# Side-chain swaps in a nanobody against ADP-ribose pyrophosphatase

The target was ADP-ribose pyrophosphatase from Bacillota.

Target sequence: MDREQLSLCFLKKGNTFLLINRNFPPFMGQWNAVGGHKLSSETIEECAIREIYEETNISVQKVELIATFTWNYDDGLGFIFISDLDEKIQTSEFPKQTKEGILDFKSIEWIEHPKNTGIIDDIKLFLIDIYQKKIKNVHYHLTYDRNRLIKAEIKDGLCIK

Starting nanobody, the first template (both chains numbered sequentially): QVQLAESGGGLVQPGGSLRLSCSASGGLYGFTRMGWYRQAPGKQRELVASIRLFLFAGTNYADSVKGRFTISRDNVEKRVYLEMNNLKPEDTAVYYCNAKRGSTHYWGQGTQVTVSS

Predicted complex (target, then binder):
């Protein structure tokens, strides 16, 4: 039984992350990570690199797997990657409008702000955990009510199958 | 209780267009995928098109309908649509809305599409 897999990719430059505000549901109009579903002909790492290029026009050589996640609506498996962006990438060229939405670098201060309602709850949680708390090699189980994250359970160890 | 309702079927000439609509009681929340299947007399039910509803967008189409059919969803989380263009007699079938929650599939009662000269 092939479990659906998806990549969620955090592109880091200093204390900022490249996020996307997509023009389409789900989570339309909120700031989200780059990512998408794995094709049958690729590894999940290849999926992450492909989705980064497709959505941002940025080529990265490698990505680091930080965490995995599951959610209450499906039996799929998510993979959270991080990649440090090349020095040549200039944040002054953003925000950029693309066919998929608006790309922009968002600082960790903006991301973690308690009044910030523009970023998706799980993206905020992940970035605070990864950047501020240096959490890695964990698995999240996410419980949603509609599109709102109401619970996140964290366990040590990656879930890769 | 989950109830799916289809509309938009009918009789159309070859080359014509129809738009199917499927609504879910209580809206689209909780479903990860919705789509359309069809069944012609004496044939097995086959996938026509599907759309991902949660986490990331994505569509999938049967080869026989690519470029002619478009699946979409509304912005108010209530309906999925199938725009059917350049219809052919072989598209004649009962079209069923399907919604997936986890491993469970829910089905509509079907709407007839007939393409004949």
């Amino acid at each position: 039984m092939d479990r659906e897999q998806l990549s969620l990719c955090f592109l880091k430059k200093g204390n900022t992350f490249l996020l996307i505000n997509r023009n389409f549901p789900p989570f339309m109009g909120q700031w989200n990570a780059v990512g998408g579903h794995k094709l049958s002909s690729e590894t999940i790492e290849e999926c992450a690199i492909r989705e980064i290029y497709e959505e941002t026009n940025i080529s990265v050589q490698k990505v680091e797997l930080i965490a995995t996640f599951t959610w209450n609506y499906d039996d799929g498996l998510g993979f959270i990657f991080i990649s440090d962006l090349d020095e040549k990438i200039q944040t002054s060229e953003f925000p950029k409008q693309t066919k998929e939405g608006i790309l922009d670098f968002k600082s960790i201060e903006w991301i973690e702000h308690p009044k910030n309602t523009g970023i998706i709850d799980d993206i905020k949680l992940f970035l605070i955990d990864i950047y501020q708390k240096k959490i890695k090699n964990v698995h999240y189980h996410l419980t949603y009510d509609r599109n709102r994250l109401i619970k996140a359970e964290i366990k040590d160890g990656l879930c890769i199958k | 209780q989950v109830q799916l309702a289809e509309s938009g079927g009918g009789l159309v000439q070859p080359g014509g267009s129809l738009r199917l609509s499927c609504s879910a009681s209580g809206g689209l929340y909780g479903f990860t995928r919705m789509g359309w299947y069809r069944q012609a007399p004496g044939k097995q039910r086959e996938l026509v098109a599907s759309i991902r509803l949660f986490l990331f967008a994505g569509t999938n189409y049967a080869d026989s309908v690519k470029g002619r059919f478009t699946i979409s969803r509304d912005n108010v989380e209530k309906r999925v649509y199938l725009e059917m263009n350049n219809l052919k007699p072989e598209d004649t079938a009962v079209y069923y809305c399907n919604a997936k929650r986890g491993s469970t599939h829910y089905w509509g009662q079907g709407t007839q599409v007939t393409v004949s000269s």

Every structure and binding outcome described here was predicted by computer rather than measured.

## Glycine 30 to glutamate, alanine 57 to proline

The first candidate changed glycine 30 to glutamate in CDR1 and alanine 57 to proline in CDR2. Predicted binding was weaker, so the template stayed. Both original residues had only grazed the target, whereas Glu30 lay against target Tyr73 and Pro57 against target Arg22 and Pro26. However, binder Phe54 lost target Phe27 and Tyr73, and binder Leu55 shifted from target Trp71 toward Phe69 and Asn32. The new contacts may have come at the cost of displacing CDR2.

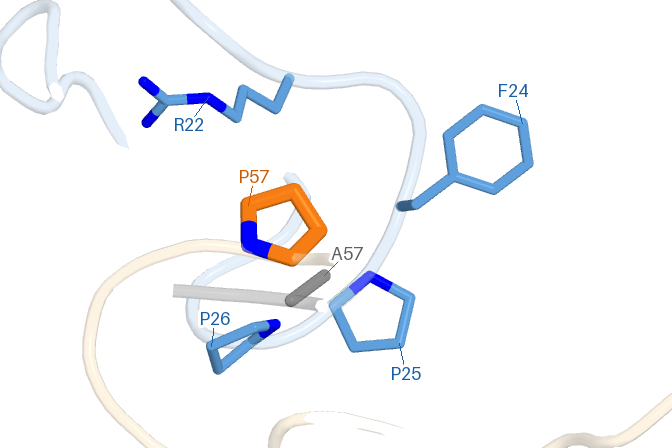
Alanine 57 to proline near target Arg22, Phe24, Pro25 and Pro26, with the old side chain gray, the new one orange and target residues blue. Here and below, any dashes link polar atoms that lie close in one sampled model; the description keeps to bonds found in a majority of the models.

## Threonine 32 to methionine, arginine 52 to isoleucine, phenylalanine 54 to glycine

Swapping threonine 32 to methionine in CDR1, with arginine 52 to isoleucine and phenylalanine 54 to glycine in CDR2, made predicted binding far weaker. The candidate could not be placed reliably on the target. Thr32 had hydrogen-bonded to target Asp74, Arg52 had formed a salt bridge with target Glu4, and Phe54 had nestled among target Phe27, Trp71, Tyr73 and Tyr144. Emptying that aromatic pocket was a plausible cause, though the swaps were not separated.

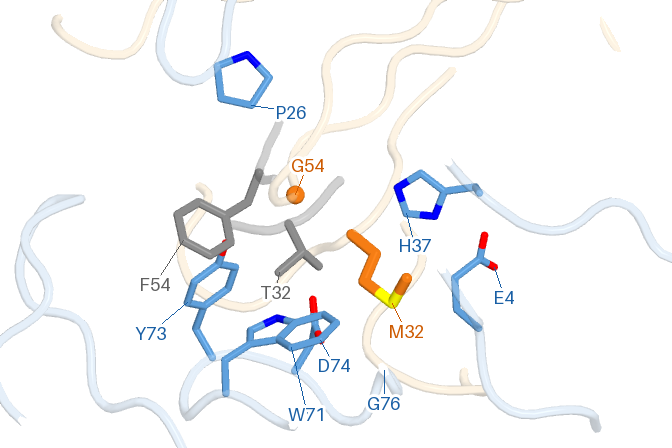
Phenylalanine 54 to glycine and threonine 32 to methionine, with target residues including Trp71, Tyr73 and Asp74.

## Glycine 30 to isoleucine, leucine 55 to methionine

This candidate combined glycine 30 to isoleucine in CDR1 with leucine 55 to methionine in CDR2, and was predicted to bind more weakly. In the template, Gly30 skimmed target Tyr73 and Leu55 rested on target Leu6 and Trp71. No dependable complex emerged, so contacts could not show which swap was responsible.

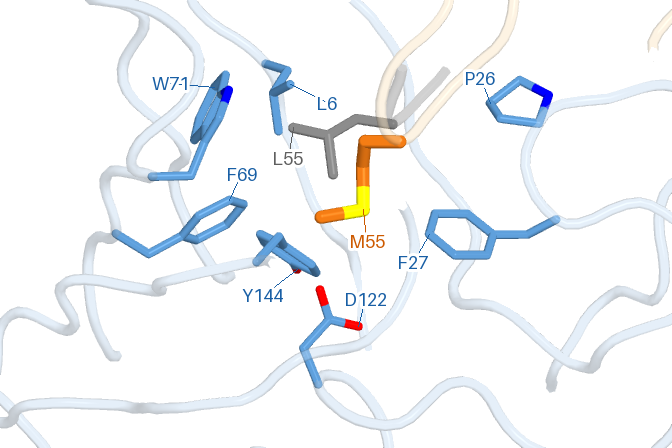
Leucine 55 to methionine, with target residues including Leu6, Phe69 and Trp71.

## Tyrosine 29 to arginine, phenylalanine 31 to leucine, threonine 32 to alanine

CDR1 received tyrosine 29 to arginine, phenylalanine 31 to leucine and threonine 32 to alanine. Predicted binding grew stronger, and this candidate became the template. Arg29 kept the tyrosine's contact with target Arg146 and also reached Asn147. Ala32 still fitted against target Tyr73 and Asp74 without threonine's hydrogen bond, while position 31 had no lasting contact before or after. Framework Glu77 also met target Pro25. Arginine's reach may have helped, but the credit belonged to the group.

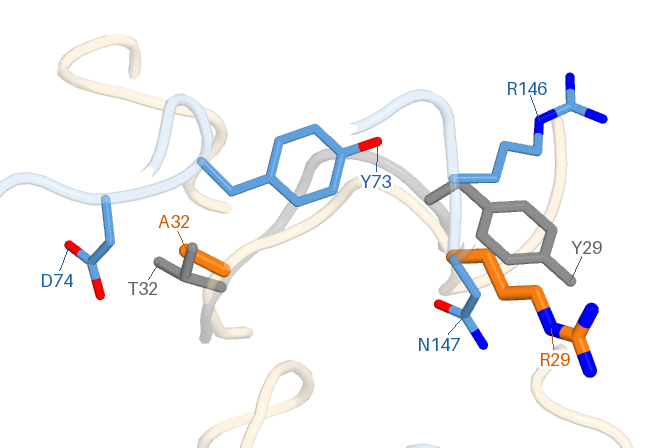
Threonine 32 to alanine and tyrosine 29 to arginine, with target Tyr73, Asp74, Arg146 and Asn147.

## Arginine 33 to alanine, phenylalanine 54 to isoleucine

With arginine 33 to alanine in CDR1 and phenylalanine 54 to isoleucine in CDR2, predicted binding became much weaker. No trustworthy arrangement was found, and neither swap was kept. Alanine could not make Arg33's salt bridges to target Glu4 and Asp74, and isoleucine offered no flat ring to the target's aromatic pocket. Either loss could have mattered.

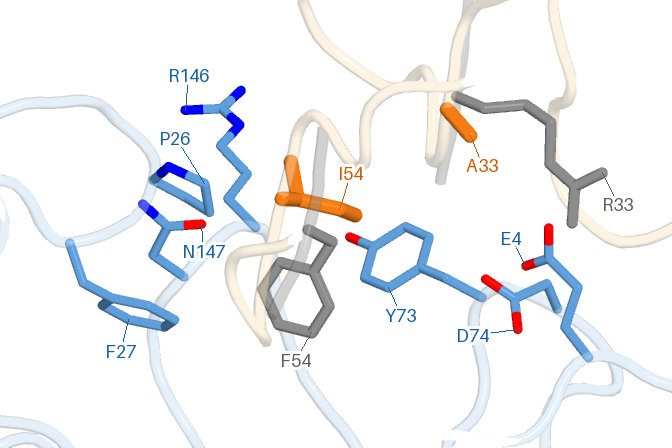
Phenylalanine 54 to isoleucine and arginine 33 to alanine, with target residues including Glu4, Phe27, Tyr73 and Asp74.

## Glycine 58 to lysine, glycine 102 to methionine

Changing glycine 58 to lysine in CDR2 and glycine 102 to methionine in CDR3 gave stronger predicted binding and a new template. Lys58 leaned on target His37, which glycine had hardly reached. Met102 preserved the backbone hydrogen bond to target Tyr73 and added side-chain contact with it. Together they seemed to fill unused space, outweighing the loss of binder Arg33's salt bridge to target Glu4 and binder Arg52's hydrogen bond to target His37.

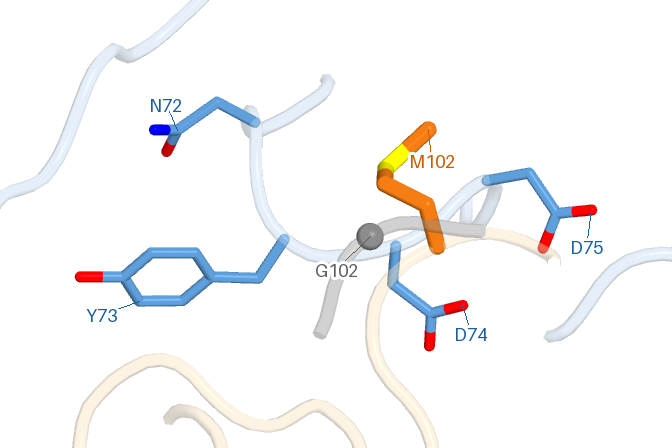
Glycine 102 to methionine beside target Asn72, Tyr73, Asp74 and Asp75.

## Phenylalanine 54 to tyrosine

A lone CDR2 swap, phenylalanine 54 to tyrosine, weakened predicted binding and was dropped. Tyrosine retained target Trp71, Tyr73 and Tyr144, reached Leu6 and Phe69, and hydrogen-bonded to Asp122. A buried hydroxyl must shed its water, and that cost may have exceeded the value of the added contacts.

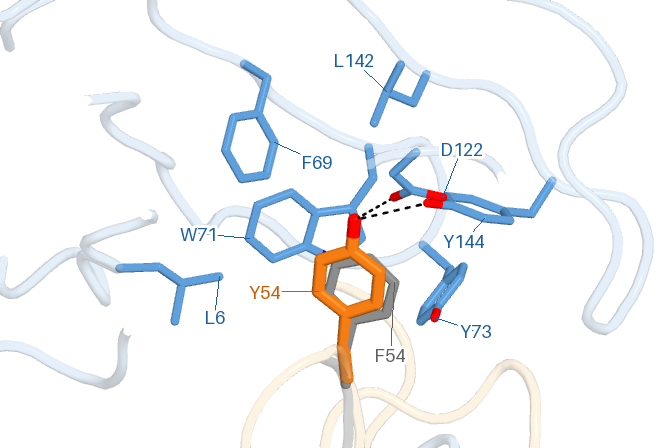
Phenylalanine 54 to tyrosine, with target residues including Trp71, Tyr73, Asp122 and Tyr144.

## Leucine 53 to asparagine

After leucine 53 to asparagine in CDR2, predicted binding was far weaker, leaving the template unchanged. Asparagine sat against target Pro26, which leucine had only brushed. Yet framework Arg73 and Glu77 lost target Pro25, and framework Asn75 lost target Met28. Leucine may have supported a loop shape that let the framework reach this patch.

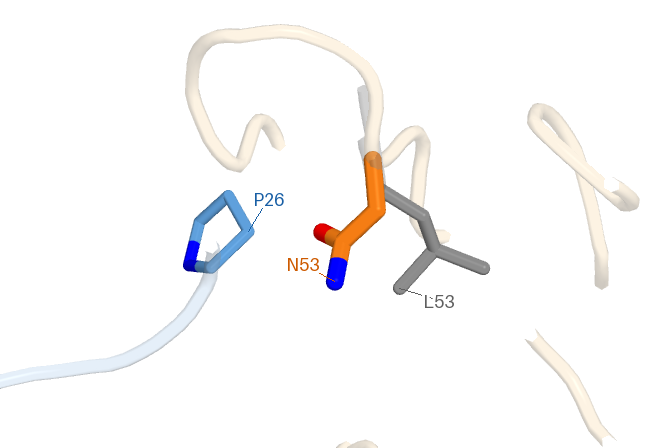
Leucine 53 to asparagine beside target Pro26.

## Arginine 52 to histidine

The CDR2 swap of arginine 52 to histidine left predicted binding essentially unchanged, and the template stood. Histidine touched target Glu4 and His37 but lacked arginine's salt bridge to Glu4. That exposed charge pair apparently contributed little, or the new contact made up for it.

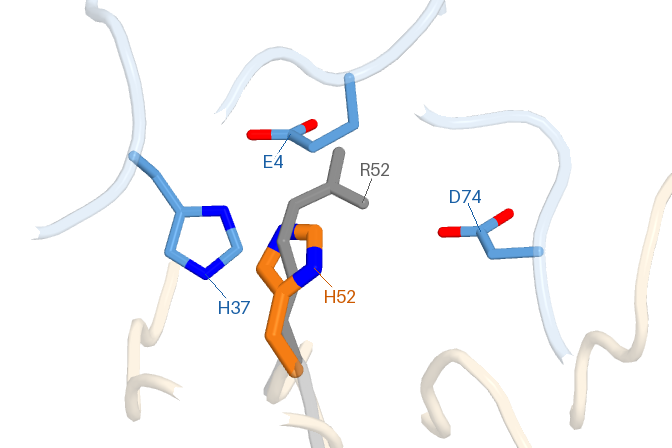
Arginine 52 to histidine near target Glu4, His37 and Asp74.

## Arginine 52 to valine

Stronger predicted binding followed arginine 52 to valine in CDR2, and the swap entered the template. Valine gave up target Glu4 and settled against His37, while framework Arg73 gained a hydrogen bond to the backbone of target Pro25. A short, branched side chain perhaps seated the nanobody better than the long, charged one had.

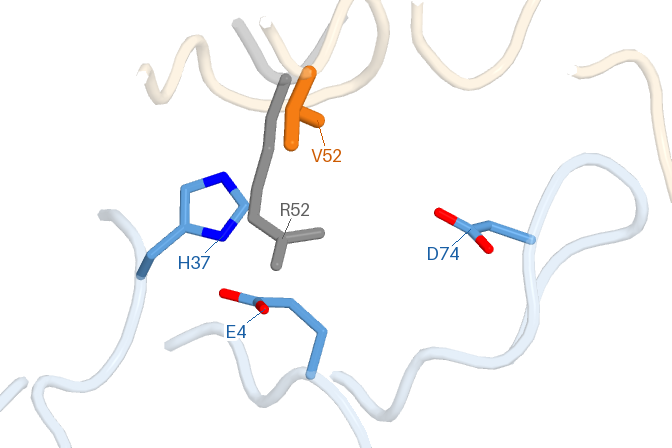
Arginine 52 to valine near target Glu4, His37 and Asp74.

## Phenylalanine 54 to tyrosine, with Val52 present

On this template, phenylalanine 54 to tyrosine in CDR2 made predicted binding much weaker and was set aside. The hydroxyl bonded to target Asp122 and Tyr144, but the residue left Phe27, Tyr73 and Asn147. Binder Leu55 slipped off target Trp71, and framework Arg73 lost its hydrogen bond to target Pro25. Satisfying the hydroxyl seemed to pull the ring, and its loop, out of position.

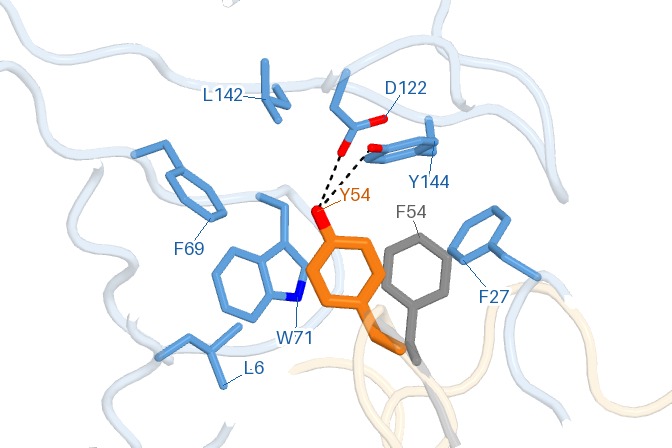
Phenylalanine 54 to tyrosine, with target residues including Phe27, Trp71, Asp122 and Tyr144.

## Glycine 26 to glutamate, arginine 33 to tyrosine, lysine 100 to asparagine

This candidate carried glycine 26 to glutamate and arginine 33 to tyrosine in CDR1, plus lysine 100 to asparagine in CDR3. Its predicted binding was far weaker, with no credible placement on the target, and it was discarded. Gly26 had made no consistent contact, but Arg33 and Lys100 had both formed salt bridges with target Asp74. Removing the positive charges facing that acidic loop was the likeliest explanation.

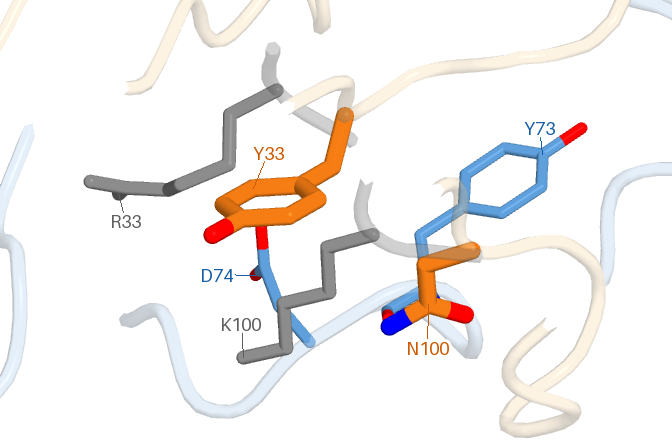
Lysine 100 to asparagine and arginine 33 to tyrosine, with target Tyr73 and Asp74.

## Valine 52 to phenylalanine, leucine 53 to tyrosine

Valine 52 to phenylalanine and leucine 53 to tyrosine, both in CDR2, yielded weaker predicted binding, so the template remained. Phe52 spread beyond target His37 to Glu4, Trp71 and Asp74, and Tyr53 covered target Pro25 and Pro26. Meanwhile, binder Phe54 lost target Phe27, and binder Leu55 lost target Leu6 and Trp71. The bulky rings may have crowded their neighbours out of place.

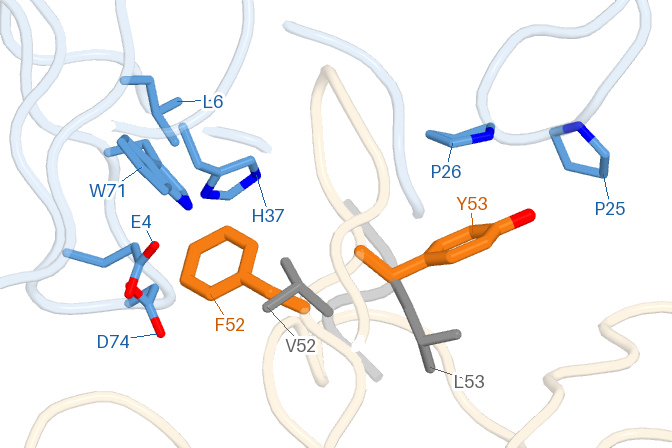
Valine 52 to phenylalanine and leucine 53 to tyrosine, with target residues including Pro25, Pro26, His37 and Trp71.

## Leucine 55 to methionine

By itself, leucine 55 to methionine in CDR2 made no real difference to predicted binding and was not adopted. Methionine kept target Leu6 and Trp71 and extended to Phe69 and Tyr144, so this hydrophobic patch appeared to accept either side chain. That cast suspicion on Ile30 in the earlier pairing, although the template had since changed.

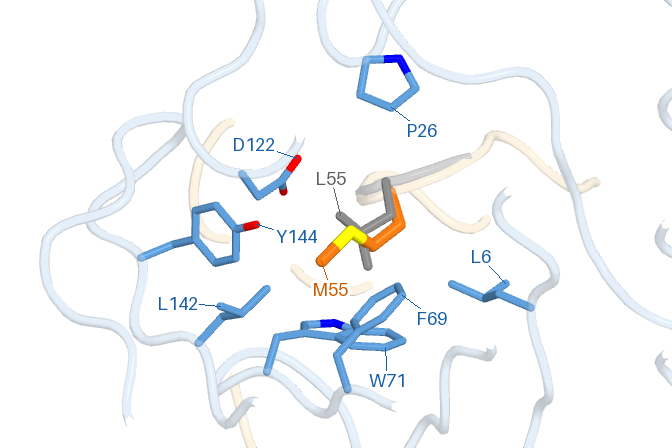
Leucine 55 to methionine, with target residues including Leu6, Phe69, Trp71 and Tyr144.

## Glycine 30 to asparagine

Predicted binding turned far weaker with glycine 30 to asparagine in CDR1, and glycine was retained. It had lightly touched target Tyr73 and Arg146, whereas asparagine held no stable contact. Binder Arg29 lost target Asn147, binder Phe54 lost target Phe27, and binder Leu55 lost target Leu6 while moving toward Phe69. Every candidate replacing Gly30 had fared worse, suggesting that the loop needed glycine's small size or backbone freedom.

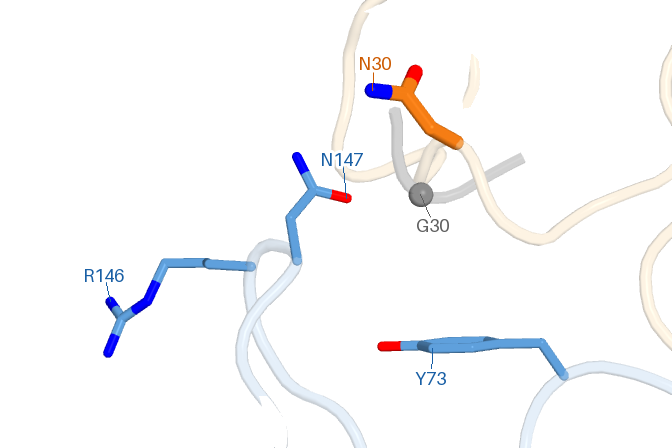
Glycine 30 to asparagine near target Tyr73, Arg146 and Asn147.

## Methionine 34 to alanine

Swapping methionine 34 to alanine in CDR1 strengthened predicted binding, making this candidate the template. Neither residue had a persistent target contact, so the effect was presumably indirect. In CDR3, Arg101 gained target Tyr73 and Met102 gained target Asp74. This position usually points into the nanobody's core, and shrinking it may have let the loops resettle.

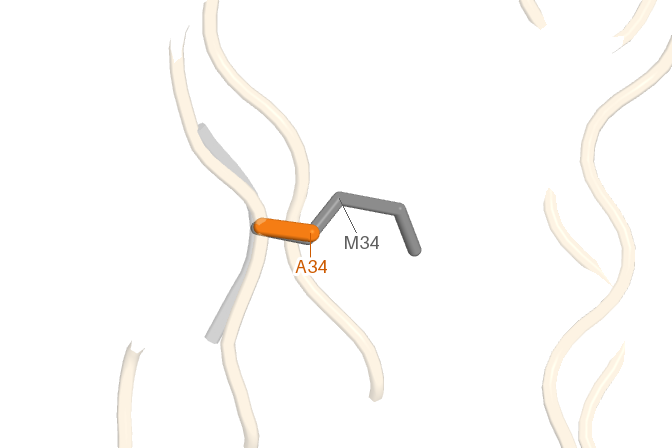
Methionine 34 to alanine, with no target residue close enough to be drawn.

## Valine 52 to leucine

With valine 52 to leucine in CDR2, predicted binding was much weaker, and the template kept valine. Leucine added target Glu4 to the His37 contact, but binder Ala32 lost target Tyr73, binder Leu55 moved off target Trp71, and framework Arg73 lost its bond to target Pro25. Since the larger arginine and histidine had been tolerated earlier, shape probably mattered more than size or hydrophobicity alone.

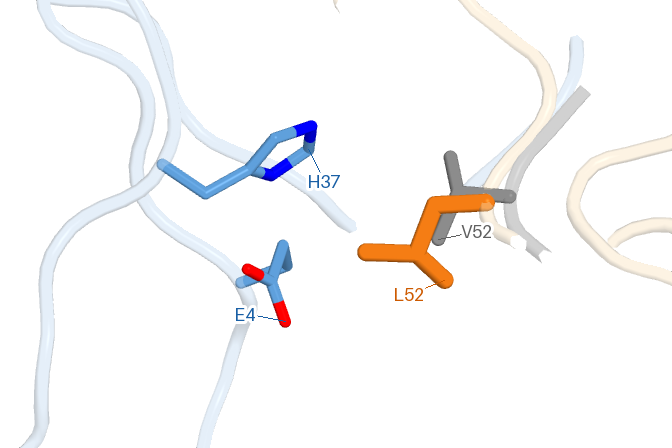
Valine 52 to leucine beside target Glu4 and His37.

## Arginine 29 to tyrosine, alanine 32 to serine, leucine 55 to proline

Arginine 29 to tyrosine and alanine 32 to serine in CDR1, joined by leucine 55 to proline in CDR2, produced far weaker predicted binding. None was carried forward. Tyr29 lost target Asn147, and both Ser32 and binder Arg101 lost target Tyr73, while the framework's hold on target Pro25 loosened. Pro55 still touched target Leu6 and Trp71, though its rigid backbone may have strained the loop. No single swap could be blamed.

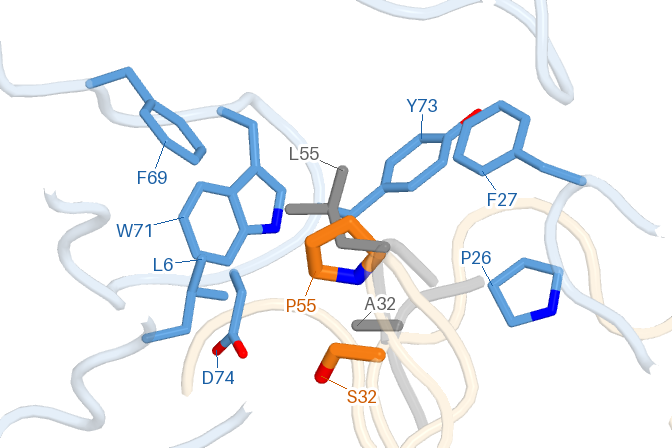
Leucine 55 to proline and alanine 32 to serine, with target residues including Leu6, Trp71, Tyr73 and Asp74.

## The resulting nanobody

The best design was the template that introduced Ala34, which also carried Arg29, Leu31, Ala32, Val52, Lys58 and Met102. Its predicted binding was far stronger than the starting nanobody's, and its interface was modelled with confidence.

Final sequence: QVQLAESGGGLVQPGGSLRLSCSASGGLRGLARAGWYRQAPGKQRELVASIVLFLFAKTNYADSVKGRFTISRDNVEKRVYLEMNNLKPEDTAVYYCNAKRMSTHYWGQGTQVTVSS

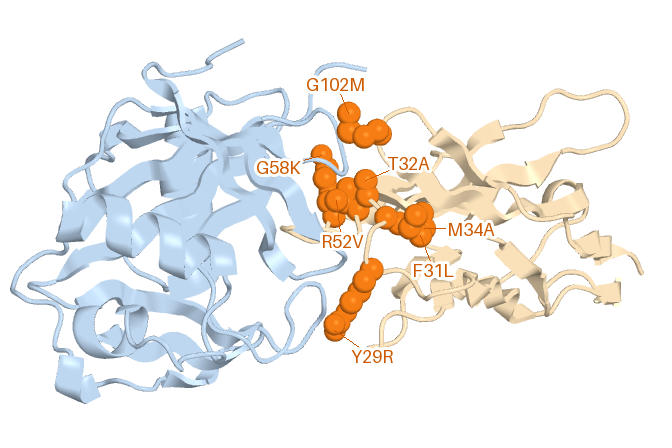
The whole final complex, with the target pale blue, the binder pale orange and side chains that differ from the start as orange spheres.

## What this target wants from a binder

The predictions favored a hydrophobic centre in CDR2. Binder Phe54 sat among target Phe27, Trp71, Tyr73 and Tyr144, where a plain aromatic ring did best. Leucine or methionine at binder position 55 covered target Leu6 and Trp71. Binder Phe56, never varied, lay against target Leu6, Arg22, Gly35 and Gly36, and compact Val52 suited target His37.

Around that centre, the models favored positive charge facing target acids, with binder Lys100 at Asp74 and binder Lys58 at Glu4, and candidates lacking Arg33 did poorly. Small Ala32 and longer Arg101 and Met102 met the target's Tyr73 loop, binder Arg29 reached target Arg146 and Asn147, and the framework held target Pro25 and Met28. Behind these contacts, the predictions preferred binder Gly30, Ala34 and Leu53.

They argued against tyrosine at binder position 54, leucine at 52, asparagine at 53, paired rings at 52 and 53, and the side chains tried at 30. Extra contacts often accompanied weaker predicted binding, especially when Phe54, Leu55 or the framework lost their places.